Client: Which surface of the target does this binder cover?

Consultant: The target is a bacterial thioesterase domain-containing protein, and the binder covers several strands and the loops beside them. The patch is rich in arginine and lysine, with some nonpolar and acidic side chains among them.

Client: Here is the target sequence: MTYQFIHSFQVRDYECDLQGIVNNAVYQNYMEHTRHEFLLSRGVDFAALSAEGVDLVVVRAEIDYKKPLRPGDRFYVGLNGRMKDRVRFEFEQVIHLESDDSVCTSARIIGTGMNAKGRPGIPKDLVAKLFN

And here is the starting design, a 69-residue minibinder: GEDDDFLNSPEEQAEFREDKPELIEAFRSGDEDLREDLFLLSQYMQFPEFRDDPEVRELYDELKRRLSQ

The predicted pose of the binder on its target:
């Protein structure tokens, strides 16, 4: 699979539970951080968006946990993004173990922009920066 | 006022009006999750341009009917 963007990580001990694997909630943090880094790579600054009155929000996350990550594992998150329709963006994010390239987690993330009055939608100039 | 200070810029207002047909089509063309569609469309229904549009109202009612089945 070819990804538009990749970000690499290493599991930190405090991310793991008493059973010695990464807590499921932490996987969303890895994916969120990867989305943040992708936006930065496309010149999108969250502070500037917020000052212009646009907050990017996730409205649905579909996550499949296939293989656990363990203390010290090195992994990467691949990301592909597109507009799903005029209202919503979609990210496909997949977590791979570096050692053998096996899939640990796959996810489909659906989001939109929201202004302070609660109106959904993503400005066209932002669409161009992120998805063209 | 804070409410007044948060009004969209003229450019954003114009973009919103130009986008309306495509925004409506996003909810008409079908989606895998009626709850997601209904949530998002309900946010647009806070605005008179959508709430008072018979086409949007009919779409909103149709989504509600499908979800309740």
């Amino acid at each position: 699979m070819t990804y538009q963007f990749i970000h690499s990580f290493q599991v930190r001990d405090y991310e793991c539970d008493l059973q010695g694997i990464v807590n499921n909630a932490v996987y969303q943090n890895y994916m969120e951080h990867t989305r943040h880094e992708f936006l930065l790579s496309r010149g999108v600054d969250f502070a500037a968006l917020s000052a212009e009155g646009v907050d990017l929000v996730v409205v649905r996350a579909e996550i499949d946990y296939k293989k656990p990550l363990r203390p010290g594992d090195r992994f990467y998150v691949g990301l592909n993004g597109r507009m799903k329709d005029r209202v919503r963006f979609e990210f496909e994010q997949v977590i791979h173990l570096e050692s053998d390239d096996s899939v640990c987690t796959s996810a489909r993330i659906i989001g939109t922009g929201m202004n302070a009055k609660g109106r959904p939608g993503i400005p066209k100039d932002l669409v161009a920066k992120l998805f063209n | 006022g804070e409410d007044d200070d948060f009004l969209n810029s003229p450019e954003e207002q114009a973009e919103f009006r130009e986008d309306k047909p495509e925004l409506i089509e996003a909810f008409r063309s079908g989606d895998e999750d009626l709850r997601e569609d209904l949530f998002l469309l309900s946010q647009y229904m806070q605005f008179p341009e959508f709430r008072d549009d018979p086409e949007v109202r009919e779409l909103y009612d149709e989504l509600k009917r499908r979800l309740s089945q």

Consultant: Bear in mind that every structure and binding change we discuss is a computed prediction, not a measurement.

Client: Take F27R with E36G. The binder's Phe27 rests on target Val87, while its Glu36 touches target Val59 and forms salt bridges with Arg60, Lys84 and Arg88.

Consultant: That mutant ranks far worse than the start and has no reliable bound position. Arginine may be unwelcome on this basic surface, and glycine may loosen the second helix, but their effects can't be separated.

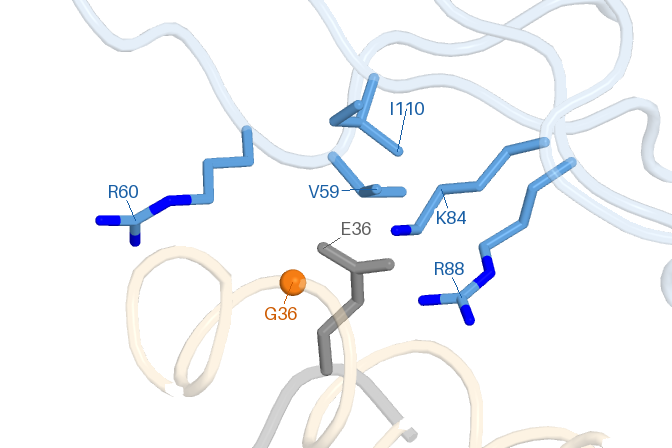
E36G near target Val59, Arg60, Lys84 and Arg88, with the old side chain gray, the new one orange and target residues blue. The close-ups each come from a single predicted structure, whose polar contacts are dashed; the description keeps to bonds found in a majority of the models.

Client: What about L23K with E32L? Binder Leu23 lies against target Arg86, and binder Glu32 pairs with target Arg108, close to the like charge of target Glu62.

Consultant: Predicted affinity is much lower, and the placement is uncertain. Putting lysine beside an arginine and losing a salt bridge probably outweigh any relief from acid repulsion.

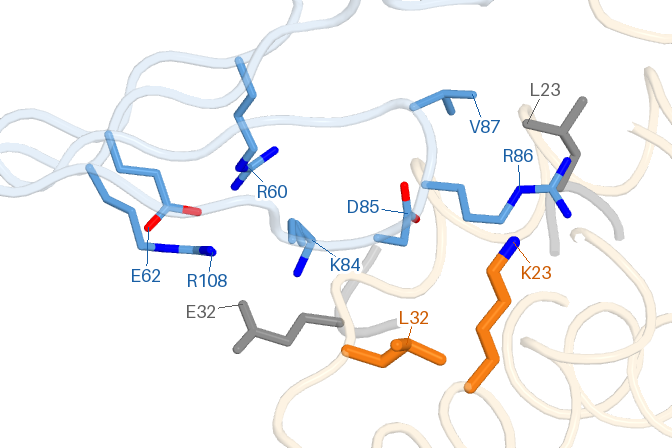
E32L and L23K near target Glu62, Arg86, Val87 and Arg108.

Client: And E22R with E36Q? Glu22, in the binder's first helix, leans on target Arg86, and binder Glu36 has those salt bridges.

Consultant: The pair is predicted to diminish binding greatly. There are no trustworthy new contacts, though both substitutions make the binder less negative, which plausibly suits this patch poorly.

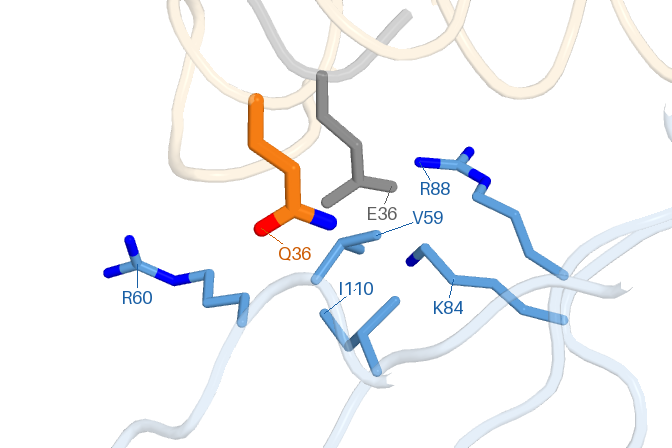
E36Q near target Val59, Arg60, Lys84 and Arg88.

Client: How about A26H with F47P? Binder Ala26 touches target Asp85, and its backbone hydrogen-bonds to target Arg88. Phe47, in a binder loop, covers target Lys117, Gly118 and Arg119.

Consultant: It ranks far worse, with no convincing docked arrangement. Histidine may crowd a tight spot, or proline may distort the loop.

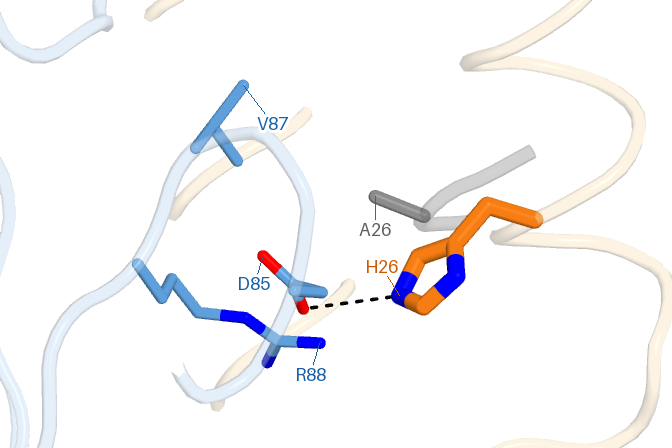
A26H beside target Asp85, Val87 and Arg88.

Client: What does F27L do alone, at the contact with target Val87?

Consultant: Predicted affinity is far lower, and the binder can't be placed reliably. Leucine is also nonpolar, so I infer that the ring's size or shape matters.

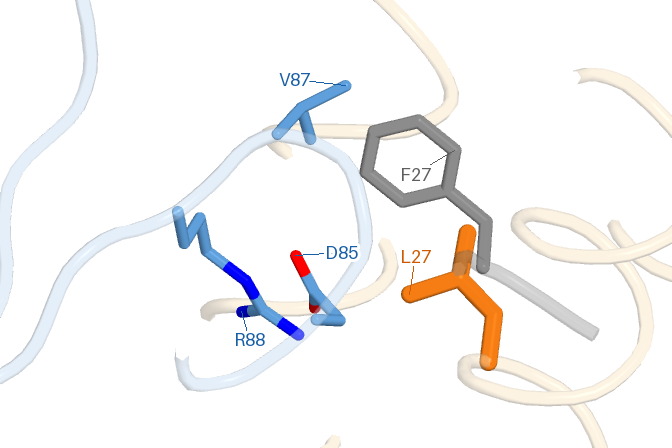
F27L beside target Asp85, Val87 and Arg88.

Client: Consider D19Y with E36R. Binder Asp19 forms salt bridges with target Arg86 and Lys124, and binder Glu36 faces the basic cluster around target Arg88.

Consultant: This mutant ranks worse. Its bound position is unclear, but removing one acid and reversing another's charge probably weakens the attraction to the target.

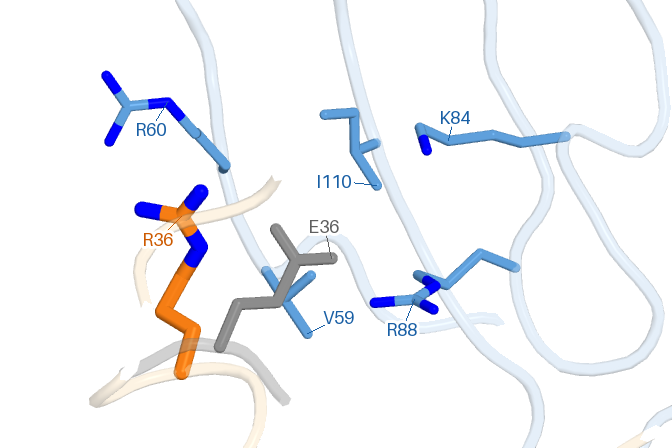
E36R near target Val59, Arg60, Lys84 and Arg88.

Client: And E22R by itself, replacing the glutamate against target Arg86?

Consultant: It is predicted to diminish binding sharply, leaving no dependable pose. Repulsion between the arginines is a likely cause. The starting sequence remains our working design.

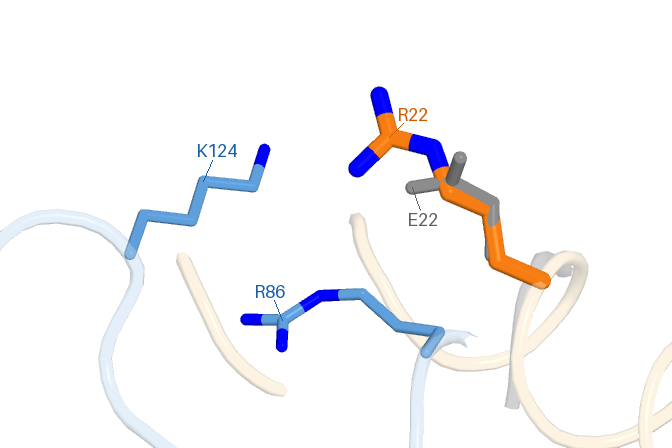
E22R laid onto the earlier design's pose, near target Arg86 and Lys124.

Client: What of F16L? Phe16, in the binder's first helix, sits against target Arg119.

Consultant: It ranks better and becomes the working design. Leu16 keeps that contact, and binder Glu12 gains salt bridges to target Lys117 and Arg119, although binder Ala26 leaves target Val87. The smaller side chain may let the acid approach that basic loop.

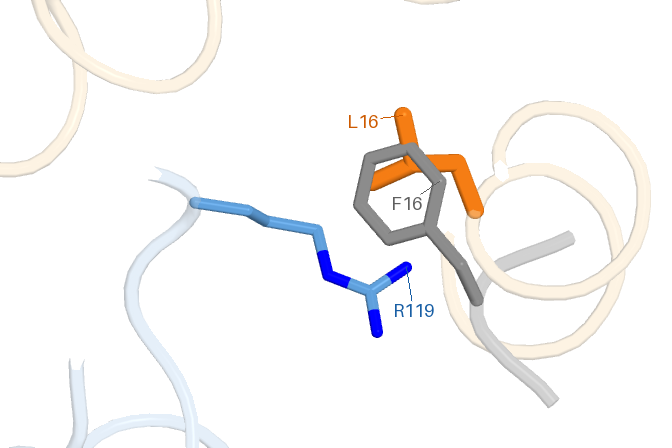
F16L beside target Arg119.

Client: Now L23I with Q43K. Binder Leu23 touches target Arg86, and Gln43, in the binder's second helix, touches target Pro120.

Consultant: Together they are predicted to boost binding, and both carry forward. Ile23 now meets target Val87, while Lys43 reaches target Met114 as well as Pro120. A salt bridge from binder Glu22 to target Lys124 is lost. Better nonpolar packing may explain the gain, from either substitution or both.

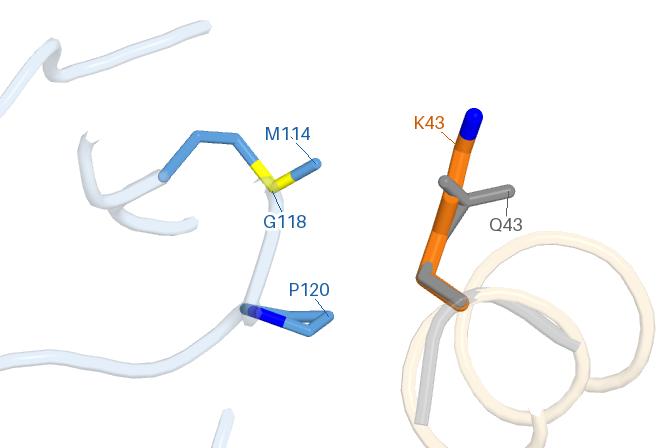
Q43K near target Met114, Gly118 and Pro120.

Client: What happens with E12T? Binder Glu12 lies along target Lys117 and Arg119, pairing with their charges.

Consultant: Predicted affinity is lower than the working design's. Thr12 makes no lasting contact, and binder Tyr44 loses its hydrogen bond to the backbone of target Pro120. Threonine seems to lack the reach and charge to hold this loop.

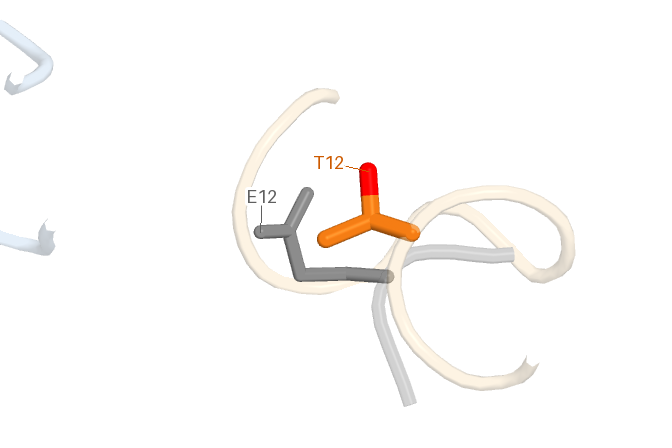
E12T with the old binder laid onto the new pose and no target residue close enough to draw.

Client: Suppose we combine E22D, A26I and F27Y. The old side chains touch target Arg86, Asp85 and Val87, respectively.

Consultant: That ranks much worse. Asp22 gains a salt bridge to target Arg86, but Ile26 lacks the backbone hydrogen bond to target Arg88. Tyr27 only grazes target Val87, which binder Ile23 also leaves. Extra bulk at 26 or 27 may spoil the fit.

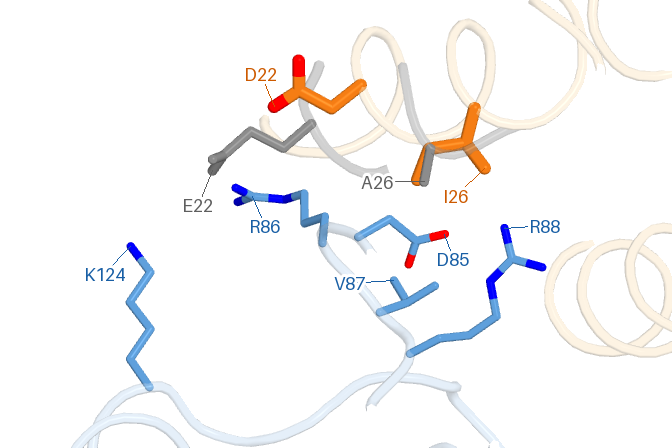
A26I and E22D near target Asp85, Arg86, Val87 and Arg88.

Client: And E36I with S68A? In the working design, Glu36 touches target Val59 and pairs with target Arg88. Ser68, in the binder's fourth helix, has no regular contact.

Consultant: Predicted affinity is about the same, so neither is kept. Ile36 still rests on target Val59, suggesting the salt bridge is dispensable here. The earlier losses involving position 36 may owe something to the accompanying substitutions.

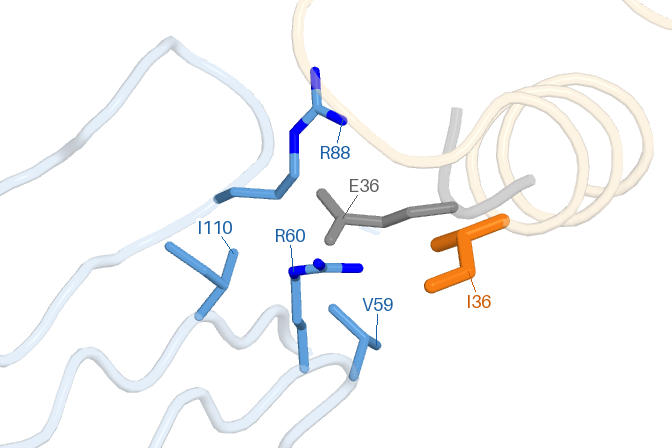
E36I near target Val59, Arg60, Arg88 and Ile110.

Client: What about F47E, replacing the ring over target Lys117, Gly118 and Arg119?

Consultant: It ranks roughly level, and the working design keeps Phe47. Glu47 forms salt bridges with target Lys117 and Arg119 and still lies against the latter, so charge pairing may offset the lost ring packing.

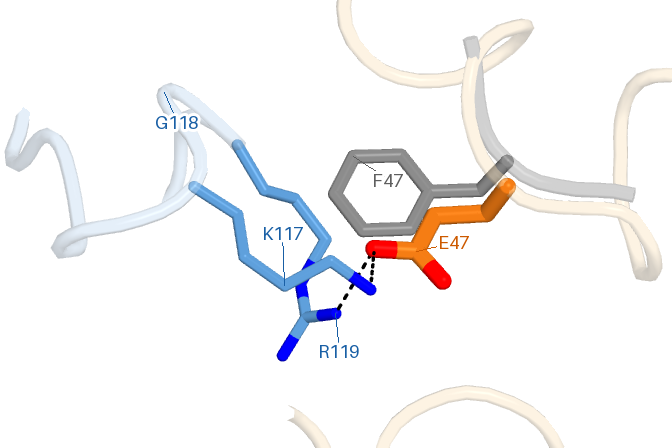
F47E beside target Lys117, Gly118 and Arg119.

Client: Take K43F, Y44V and F47Y. Binder Lys43 touches target Met114 and Pro120. Binder Tyr44 spans target Val87, Arg119 and Pro120, with that backbone hydrogen bond, and binder Phe47 covers the basic loop.

Consultant: The combination is predicted to diminish binding. Phe43 keeps only target Met114, and Val44 only target Pro120, without the hydrogen bond. Tyr47 bonds to the backbone of target Asn115 and lies over Gly118 through Pro120. Losing the broad contact at 44 may be the cost, though it isn't isolated.

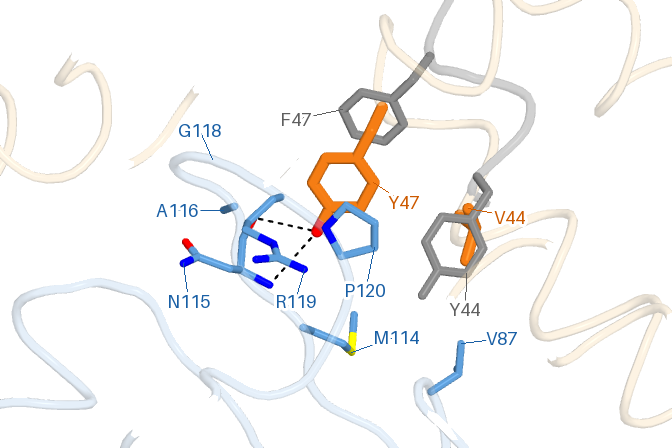
F47Y and Y44V near target Val87, Asn115, Arg119 and Pro120.

Client: How do L7F, D31G and R66K fare? In the binder's loops, Leu7 just brushes target Lys117 and Asp31 now has no stable contact. Nor does Arg66, in its fourth helix.

Consultant: Predicted affinity is higher, and all three enter the working design. Phe7 still only brushes target Lys117, Gly31 skims target Lys84 and Arg88, and Lys66 has no steady partner. These contacts don't explain the gain.

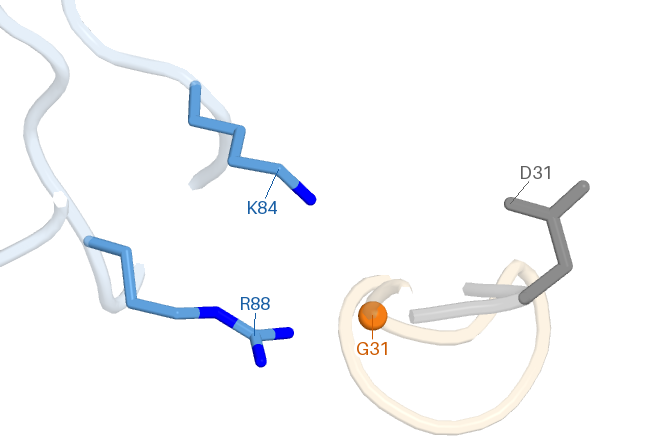
D31G near target Lys84 and Arg88, with the old binder laid onto the new pose.

Client: What about I23L, G31D and K43H? Binder Ile23 sits on target Val87, binder Gly31 skims target Lys84 and Arg88, and binder Lys43 meets target Met114 and Pro120.

Consultant: This mutant ranks worse. Leu23 returns to target Arg86, Asp31 holds no contact, and His43 keeps lysine's partners. That fits a preference for isoleucine against target Val87, but any of the three could contribute.

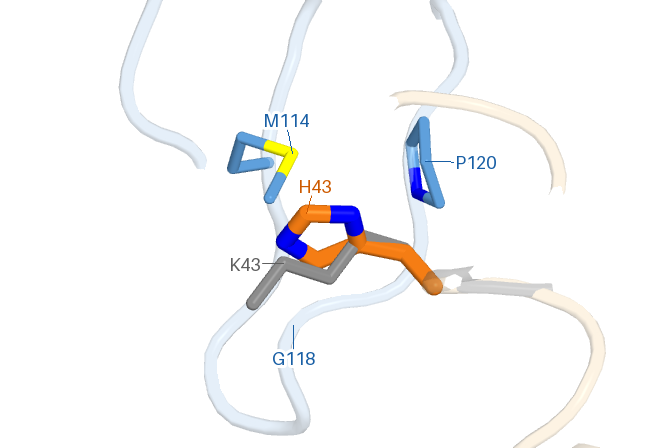
K43H near target Met114, Gly118 and Pro120.

Client: And E12K with Y44F? Binder Glu12 now hydrogen-bonds to target Asn115 besides pairing with Lys117 and Arg119. Binder Tyr44 still spans target Val87, Arg119 and Pro120.

Consultant: Predicted affinity is lower, and the binder shifts. Lys12 finds no stable partner, while Phe44 keeps target Val87 and Pro120 but loses Arg119 and the backbone hydrogen bond. Binder Asp4 picks up target Lys117. The charge reversal, the missing hydroxyl or both could be responsible.

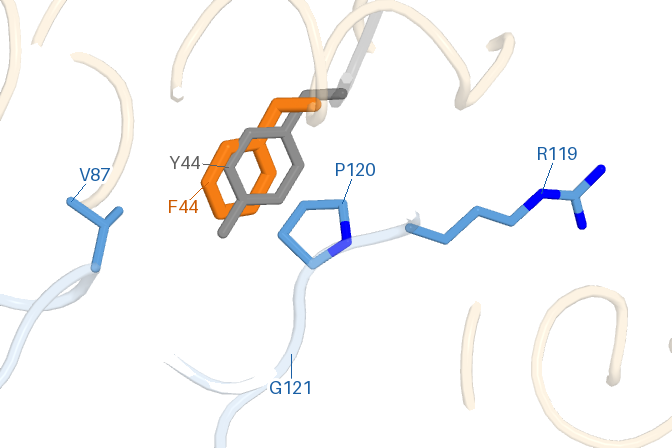
Y44F near target Val87, Arg119 and Pro120.

Client: Consider E18I, F27N and F47Y. Binder Glu18 hardly reaches target Lys124, binder Phe27 rests on target Val87, and binder Phe47 on target Lys117 and Arg119.

Consultant: They are predicted to diminish binding greatly, and the binder sits differently. Ile18 and Asn27 make no sustained contact, while Tyr47 lies on target Arg119 and Pro120. I suspect the loss of Phe27, given F27L alone.

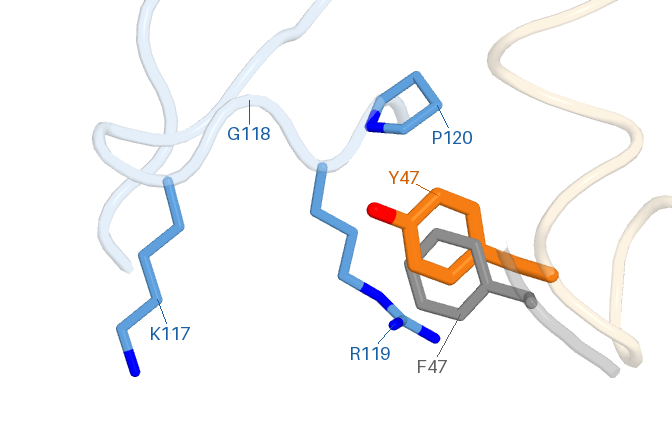
F47Y near target Lys117, Gly118, Arg119 and Pro120.

Client: Which design comes out best overall?

Consultant: The working design carrying L7F, F16L, L23I, D31G, Q43K and R66K. It ranks far better than the start, and its interface is predicted with confidence. Its sequence is: GEDDDFFNSPEEQAELREDKPEIIEAFRSGGEDLREDLFLLSKYMQFPEFRDDPEVRELYDELKRKLSQ

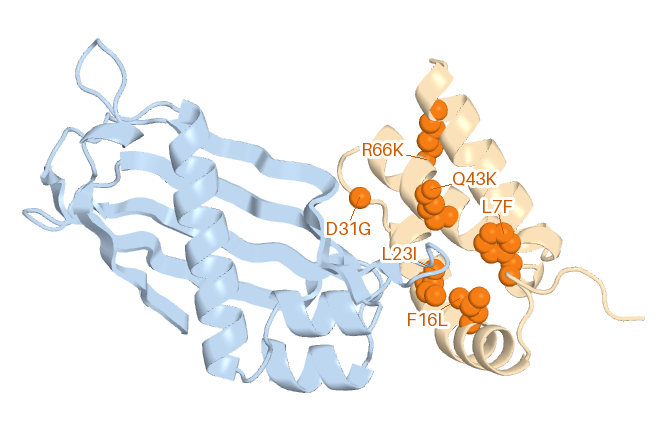
The whole final complex, with the target pale blue, the binder pale orange and side chains that differ from the start as orange spheres.

Client: So what does this target want from a binder?

Consultant: The predictions favor close nonpolar packing on target Val87 and Pro120, surrounded by acids. On the binder, that means phenylalanine at 27, the smaller leucine at 16, and glutamate at 12 and 22, facing the basic loops. Isoleucine at 23, a small alanine at 26, a long lysine at 43 and a hydrogen-bonding tyrosine at 44 also look preferred, though only from combined substitutions.

The binder's Asp19, Glu32, Asp33 and Asp37 supply further modelled salt bridges, and its Leu40 lies on target Arg88 and Pro120, but none is varied alone. Position 36 tolerates isoleucine, and 47 tolerates glutamate. The predictions argue against replacing Phe27, even conservatively, against bulk at 26, and against turning acids that face the target's arginines and lysines into positive residues.